# Tuning a minibinder against a muconolactone isomerase domain

The target is a muconolactone isomerase domain-containing protein from Acidobacteriota.

Target sequence: MQFLVLTERKTDHFPAEEWTRERIAAEGQRVRELYGAGVVRSIWRRKDKPGAALLIEASSEAAAREAIESLPLAKLGMISFPVVTELEPYPALGPS

Starting binder: SERAELIRKLRELFERVIFAMGKDIVEEITEEDLEEFVRDMFRRFPGLTAADVAKPSPELIEAMKRYAAKLEREIARRRQ

Modelled complex:
């Protein structure tokens, strides 16, 4: 199953000094691990606000949430997940 | 020197502002870009001290955010 996840950075609660090189590097490392495991299929930086959009491959919504909650910034409470939704193919582009 | 340390702290704060904004441009910022950033900050904040950088005002943070957005557009143009 595929899931769309949108994240938001809690910049109102965490001032600039909290967004250290070490924390950003740890986040990137975990994203790379999930990508290599086939769990993160794609990730994009959002242009409307600080955050990311992810395409997650998981066996359930619970598994998808577990994967995104394993992100270091998530463990620190520095990001939120306003959207977690399963996707299906758009009919106009599918076989018929 | 005290001046060199202030510049180093100012550049570090700028990096953290870029990270907070979620912009992935740090690896494409040149030394020349950073020198221009520092000149712009001292021009806008002529009495800037180490204490000001350690506990930055909202005005300083906003100026850095605006500069980061400008620099992101310039970097995007370089890719074309």
């Amino acid at each position: 199953m595929q899931f769309l996840v949108l994240t938001e950075r809690k910049t109102d609660h965490f001032p600039a000094e909290e967004w250290t090189r070490e924390r950003i590097a740890a986040e990137g490392q975990r994203v790379r691990e999930l990508y290599g495991a086939g769990v993160v299929r794609s990730i994009w930086r959002r242009k409307d606000k600080p955050g990311a959009a992810l395409l997650i491959e998981a066996s359930s919504e619970a598994a998808a949430r577990e994967a995104i909650e394993s992100l270091p910034l998530a463990k620190l409470g520095m990001i939120s997940f306003p959207v977690v939704t399963e996707l299906e193919p758009y009919p106009a582009l599918g076989p018929s | 020197s005290e001046r060199a340390e202030l510049i180093r702290k100012l550049r570090e704060l700028f990096e953290r502002v870029i990270f907070a904004m979620g912009k992935d441009i740090v690896e494409e910022i040149t030394e020349e870009d950073l020198e221009e950033f520092v000149r712009d900050m001292f021009r806008r904040f002529p009495g800037l001290t180490a204490a000001d950088v350690a506990k930055p005002s909202p005005e300083l943070i906003e100026a850095m955010k605006r500069y980061a957005a400008k620099l992101e557009r310039e970097i995007a143009r370089r890719r074309q």

Every structure and every effect on binding described here is a computed prediction, not a measurement.

## 1. R16->H/F19->L/Y67->Q

The swaps R16->H/F19->L/Y67->Q bring a predicted gain. On the binder's first helix, H16 keeps arginine's packing against target A16 and E17 but gives up the contact with T20 and a hydrogen bond to the E17 backbone. L19, like phenylalanine, lies against target W19, T20, R21 and I24, with its backbone hydrogen-bonded to R9. Binder E15 adds packing to its salt bridge with target R21, while position 67, on helix 4, makes no lasting contact either way. No single swap can take the credit here, and all three enter the working design.

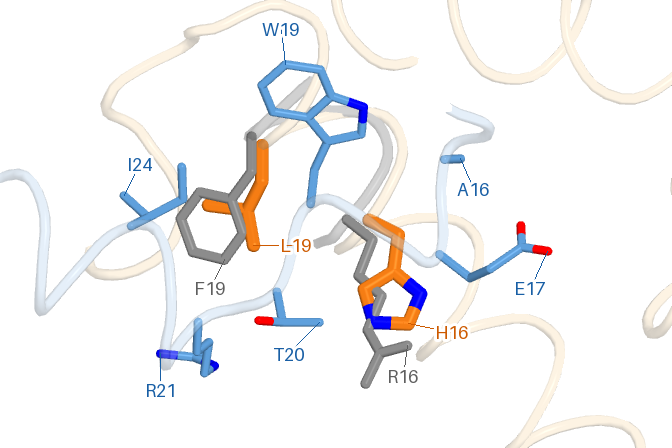
F19->L and R16->H beside target A16, E17, W19, T20, R21 and I24, with old side chains gray, new ones orange and target residues blue. In every panel, a dashed line is a polar contact in that particular model; some don't hold up in repeat predictions, and the text doesn't count them.

## 2. V17->W/A20->Y/G22->W

A large predicted loss follows V17->W/A20->Y/G22->W. Binder V17 grazes target A16, A20 rests on target W19, and G22, in the loop after helix 1, hydrogen-bonds through its backbone to target R45. With three bulky rings in their place, the binder cannot be placed reliably, perhaps because of crowding.

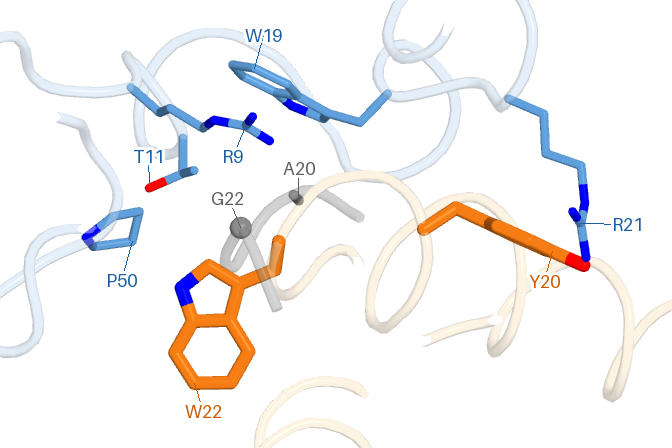
A20->Y and G22->W, laid onto the earlier design's pose, near target R9, T11, W19, R21 and P50.

## 3. A20->V/G22->D/E72->W

The mutant A20->V/G22->D/E72->W is expected to hurt badly, and its position on the target becomes uncertain. It alters the binder's contacts with target W19 and R45, and removes the charge that lets E72, on helix 4, form salt bridges with target R45 and K47. Any of the three could be responsible.

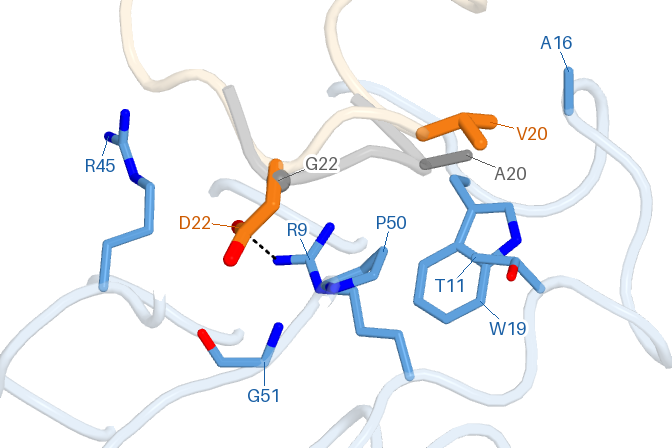
A20->V and G22->D near target R9, W19, R45 and P50.

## 4. H16->R

Restoring arginine with H16->R gives a predicted loss. The longer side chain still meets target A16 and E17 and also reaches T20, so the contacts do not explain the result. It does suggest that histidine contributes to the first mutant's gain.

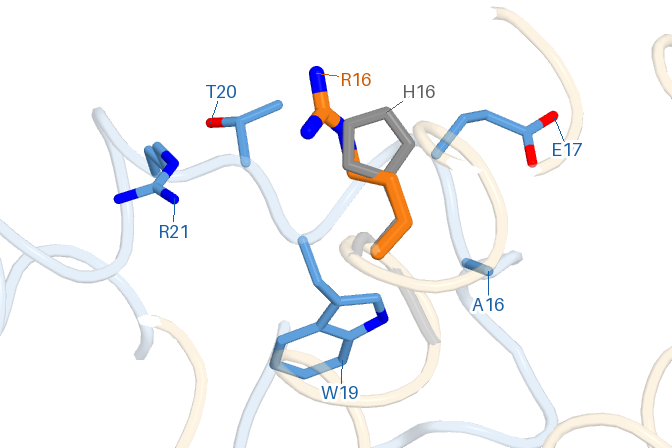
H16->R beside target A16, E17 and T20.

## 5. L13->F/L19->F/E72->Q

For L13->F/L19->F/E72->Q, the predicted loss is large, with no dependable binding arrangement. Binder L13 only brushes target A16, and the starting design accommodates phenylalanine at 19. That casts some suspicion on Q72, which cannot keep the salt bridges to target R45 and K47, though the swaps are not separated.

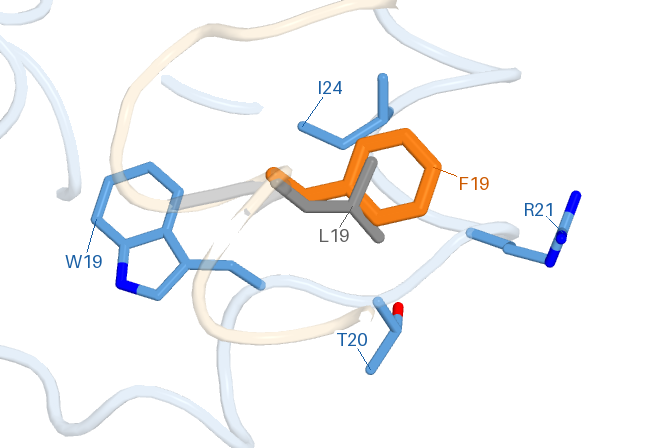
L19->F, laid onto the earlier design's pose, with target W19, T20, R21 and I24.

## 6. L19->Q

L19->Q is expected to hurt. Glutamine keeps the backbone bond to target R9 and adds a hydrogen bond to the W19 backbone, but of leucine's packing partners it retains only I24. Target R21 also loses its packing with binder E15 and its salt bridge with binder E27. This patch seems to value hydrophobic coverage above an extra polar bond.

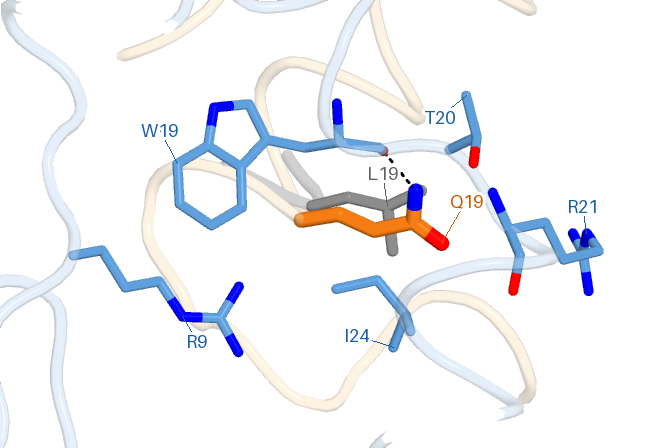
L19->Q among target R9, W19, T20, R21 and I24.

## 7. E27->D

Shortening an acidic loop residue with E27->D yields a predicted gain. The salt bridge to target R21 survives, and neighboring binder V26 now packs against that arginine too. One methylene fewer may draw the loop closer. D27 joins the working design.

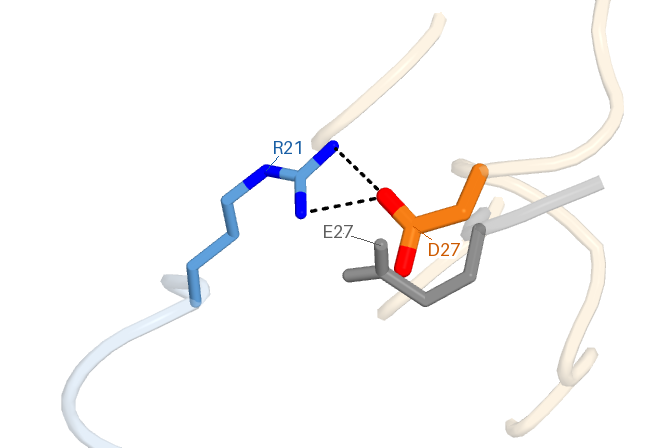
E27->D beside target R21.

## 8. E15->D/D24->L/E72->L

E15->D/D24->L/E72->L is expected to hurt severely, leaving the complex poorly defined. Binder E15 pairs with target R21, E72 pairs with target R45, and D24 sits at the edge of R45. Shortening one acid and replacing two with leucine plausibly weakens the charge match to these arginines.

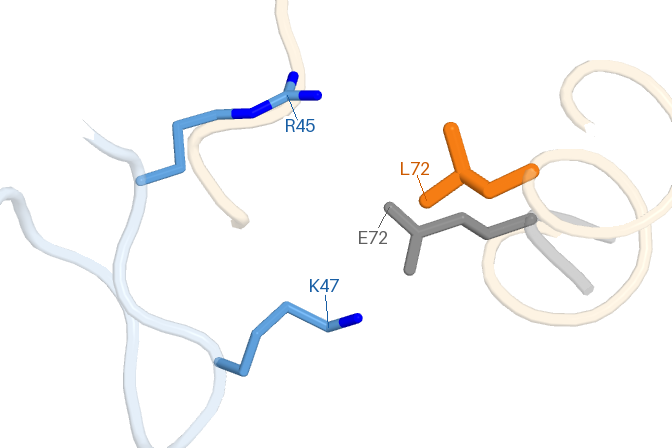
E72->L near target R45 and K47.

## 9. E15->Q/M21->V/D27->E

With E15->Q/M21->V/D27->E comes a large predicted loss, and no trustworthy placement. Binder M21 has only a glancing contact with target P50. The other two swaps both affect partners of target R21, neutralizing one and lengthening the other, which may be the greater problem.

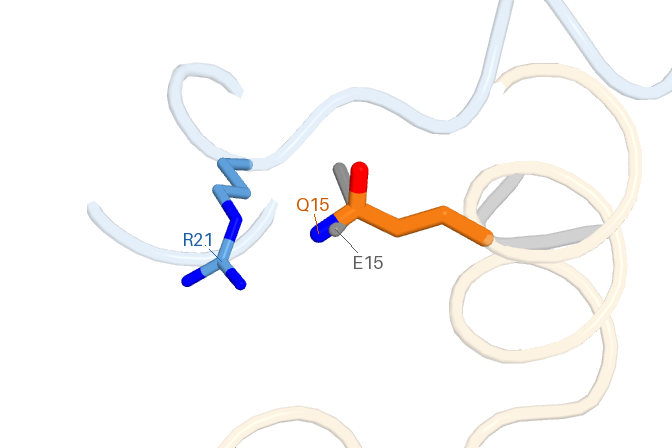
E15->Q, laid onto the earlier design's pose, beside target R21.

## 10. A20->M

The single swap A20->M produces a large predicted gain. Alanine reaches only target W19, whereas methionine also lies against T11 and A16, and binder M21 now settles onto target P50. A long, flexible, nonpolar side chain apparently fills space that alanine leaves empty. M20 stays in the working design.

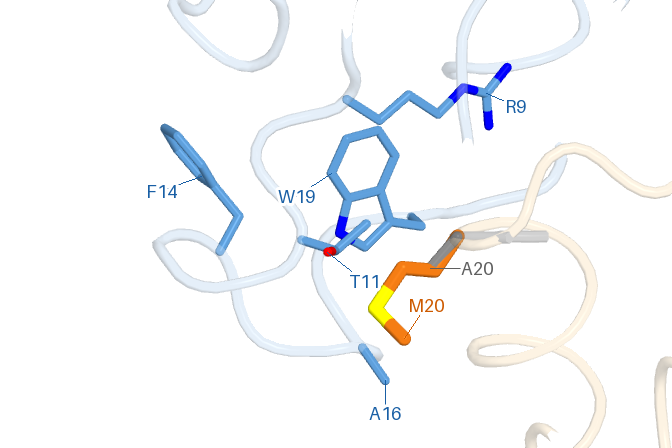
A20->M among target R9, T11, F14, A16 and W19.

## 11. L13->I/E15->Y/D27->E

L13->I/E15->Y/D27->E is expected to hurt greatly, and the binder's location is again unclear. Binder position 13 is peripheral, just reaching target A16. Tyrosine at 15 cannot form a salt bridge to target R21, and E27 undoes an earlier gain, so this may echo mutant 9.

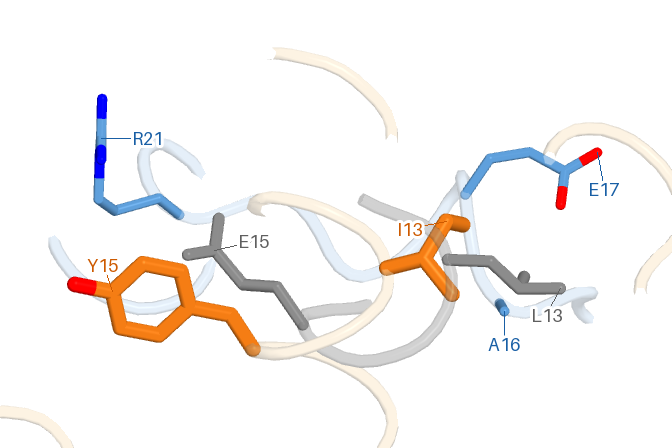
E15->Y and L13->I near target A16, E17 and R21.

## 12. H16->R/I18->M/M21->Y

The predicted loss from H16->R/I18->M/M21->Y is large. In the working design, binder H16 now contacts target A16, E17 and T20 and hydrogen-bonds to the W19 backbone. Arginine keeps the packing but drops that bond. Binder position 18 makes no stable contact either way, Y21 adds target T11 to P50, and V26 lets go of target R21. The ring may shift the binder, but its share of the loss is unknown.

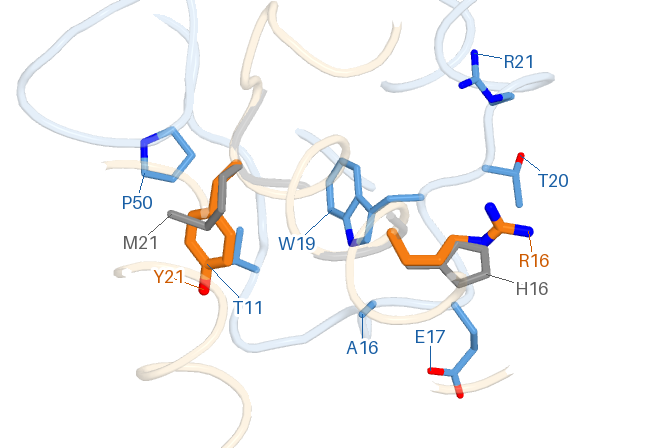
H16->R and M21->Y near target T11, A16, E17, W19, T20 and P50.

## 13. M20->I

M20->I carries a large predicted loss. Methionine's fit against target T11, A16 and W19 gives way to a complex that cannot be modelled with confidence. Isoleucine is also hydrophobic, but it is shorter and branches next to the backbone, so shape probably matters here.

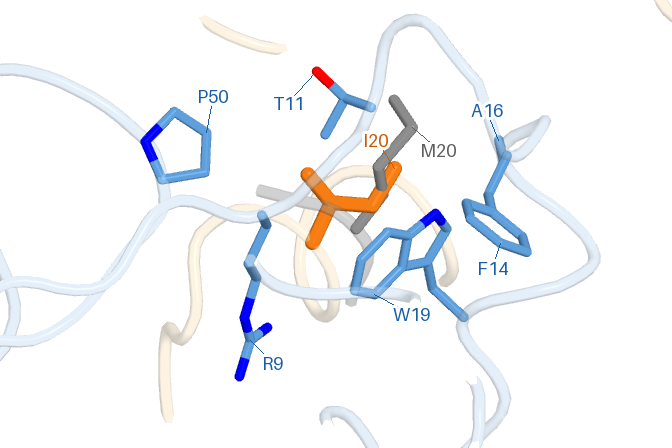
M20->I near target T11, F14, A16 and W19.

## 14. G22->W

On its own, G22->W is expected to hurt a great deal. Yet tryptophan keeps the backbone bond to target R45 and packs against R9 and R45. Binder D24 even gains a salt bridge to R45, and binder K23 no longer holds its like charge nearby. These contacts do not account for the loss; the loop may need a backbone shape that glycine adopts more easily.

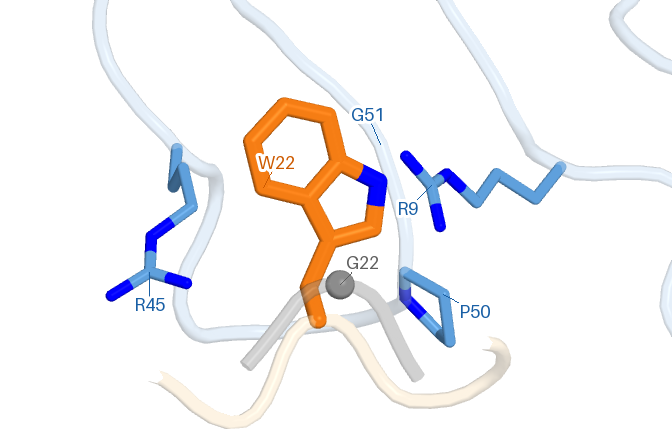
G22->W beside target R9, R45, P50 and G51.

## 15. M20->R

Swapping M20->R leads to a large predicted loss. Arginine covers the same target T11, A16 and W19 and adds a hydrogen bond to the T11 backbone. However, binder M21 leaves target P50, and binder G22 loses its bond to target R45. A bulky charged tip in this largely nonpolar site, near target R9, may displace the adjoining segment.

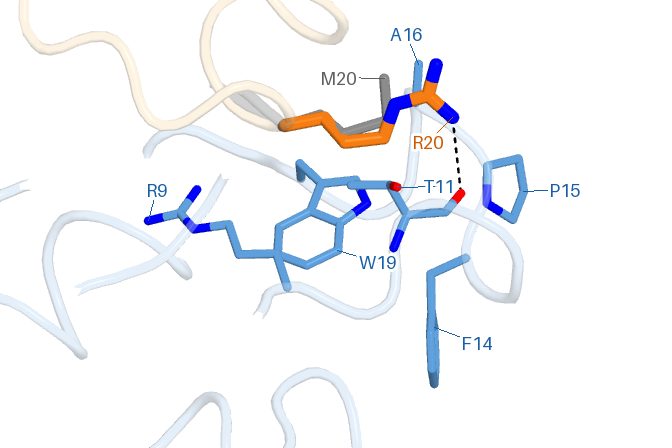
M20->R among target R9, T11, A16 and W19.

## 16. H16->R

Tested with D27 and M20 in place, H16->R is expected to hurt. Both side chains meet target A16, E17 and T20, but only histidine bonds to the W19 backbone. That may contribute, although histidine is also favored in mutant 4 without this bond.

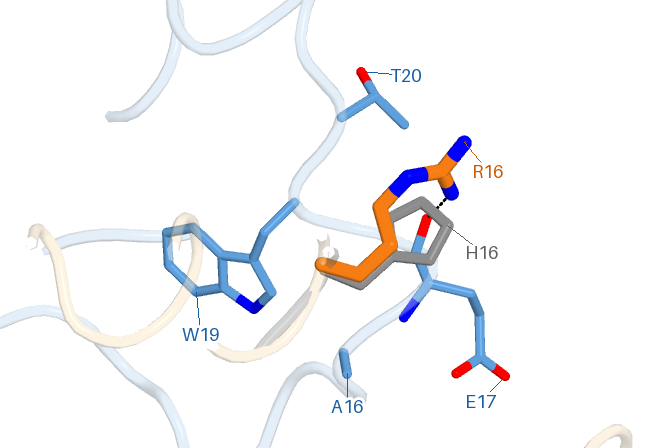
H16->R beside target A16, E17, W19 and T20.

## The resulting design

The best design is mutant 10, which carries R16->H/F19->L/A20->M/E27->D/Y67->Q. It has a confidently modelled interface and a large predicted gain over the start.

Final binder: SERAELIRKLRELFEHVILMMGKDIVDEITEEDLEEFVRDMFRRFPGLTAADVAKPSPELIEAMKRQAAKLEREIARRRQ

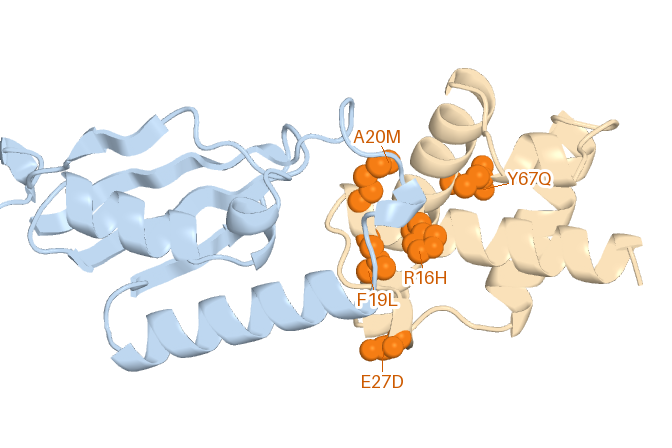
The whole final complex, with the target pale blue, the binder pale orange and side chains that differ from the start as orange spheres.

## What this target wants

The predictions favor a nonpolar core on the binder's first helix: leucine at 19 across target W19, T20, R21 and I24, and flexible methionine at 20 against target T11, A16 and W19. Beside them, histidine is preferred to arginine at 16, and binder M21 covers target P50. The following loop does best with glycine at 22, whose backbone bonds to target R45.

Acidic residues surround this core, with binder E15 and D27 facing target R21, and binder E72 facing target R45. The preference for aspartate at 27 is tested alone, whereas the support for E15 and E72 comes from their contacts and from combined swaps.

The predictions argue against glutamine at 19, isoleucine or arginine at 20, tryptophan at 22 and, less directly, removing those acids. Added contacts are not enough, since several mutants gain a hydrogen bond or extra packing and are still expected to bind less well.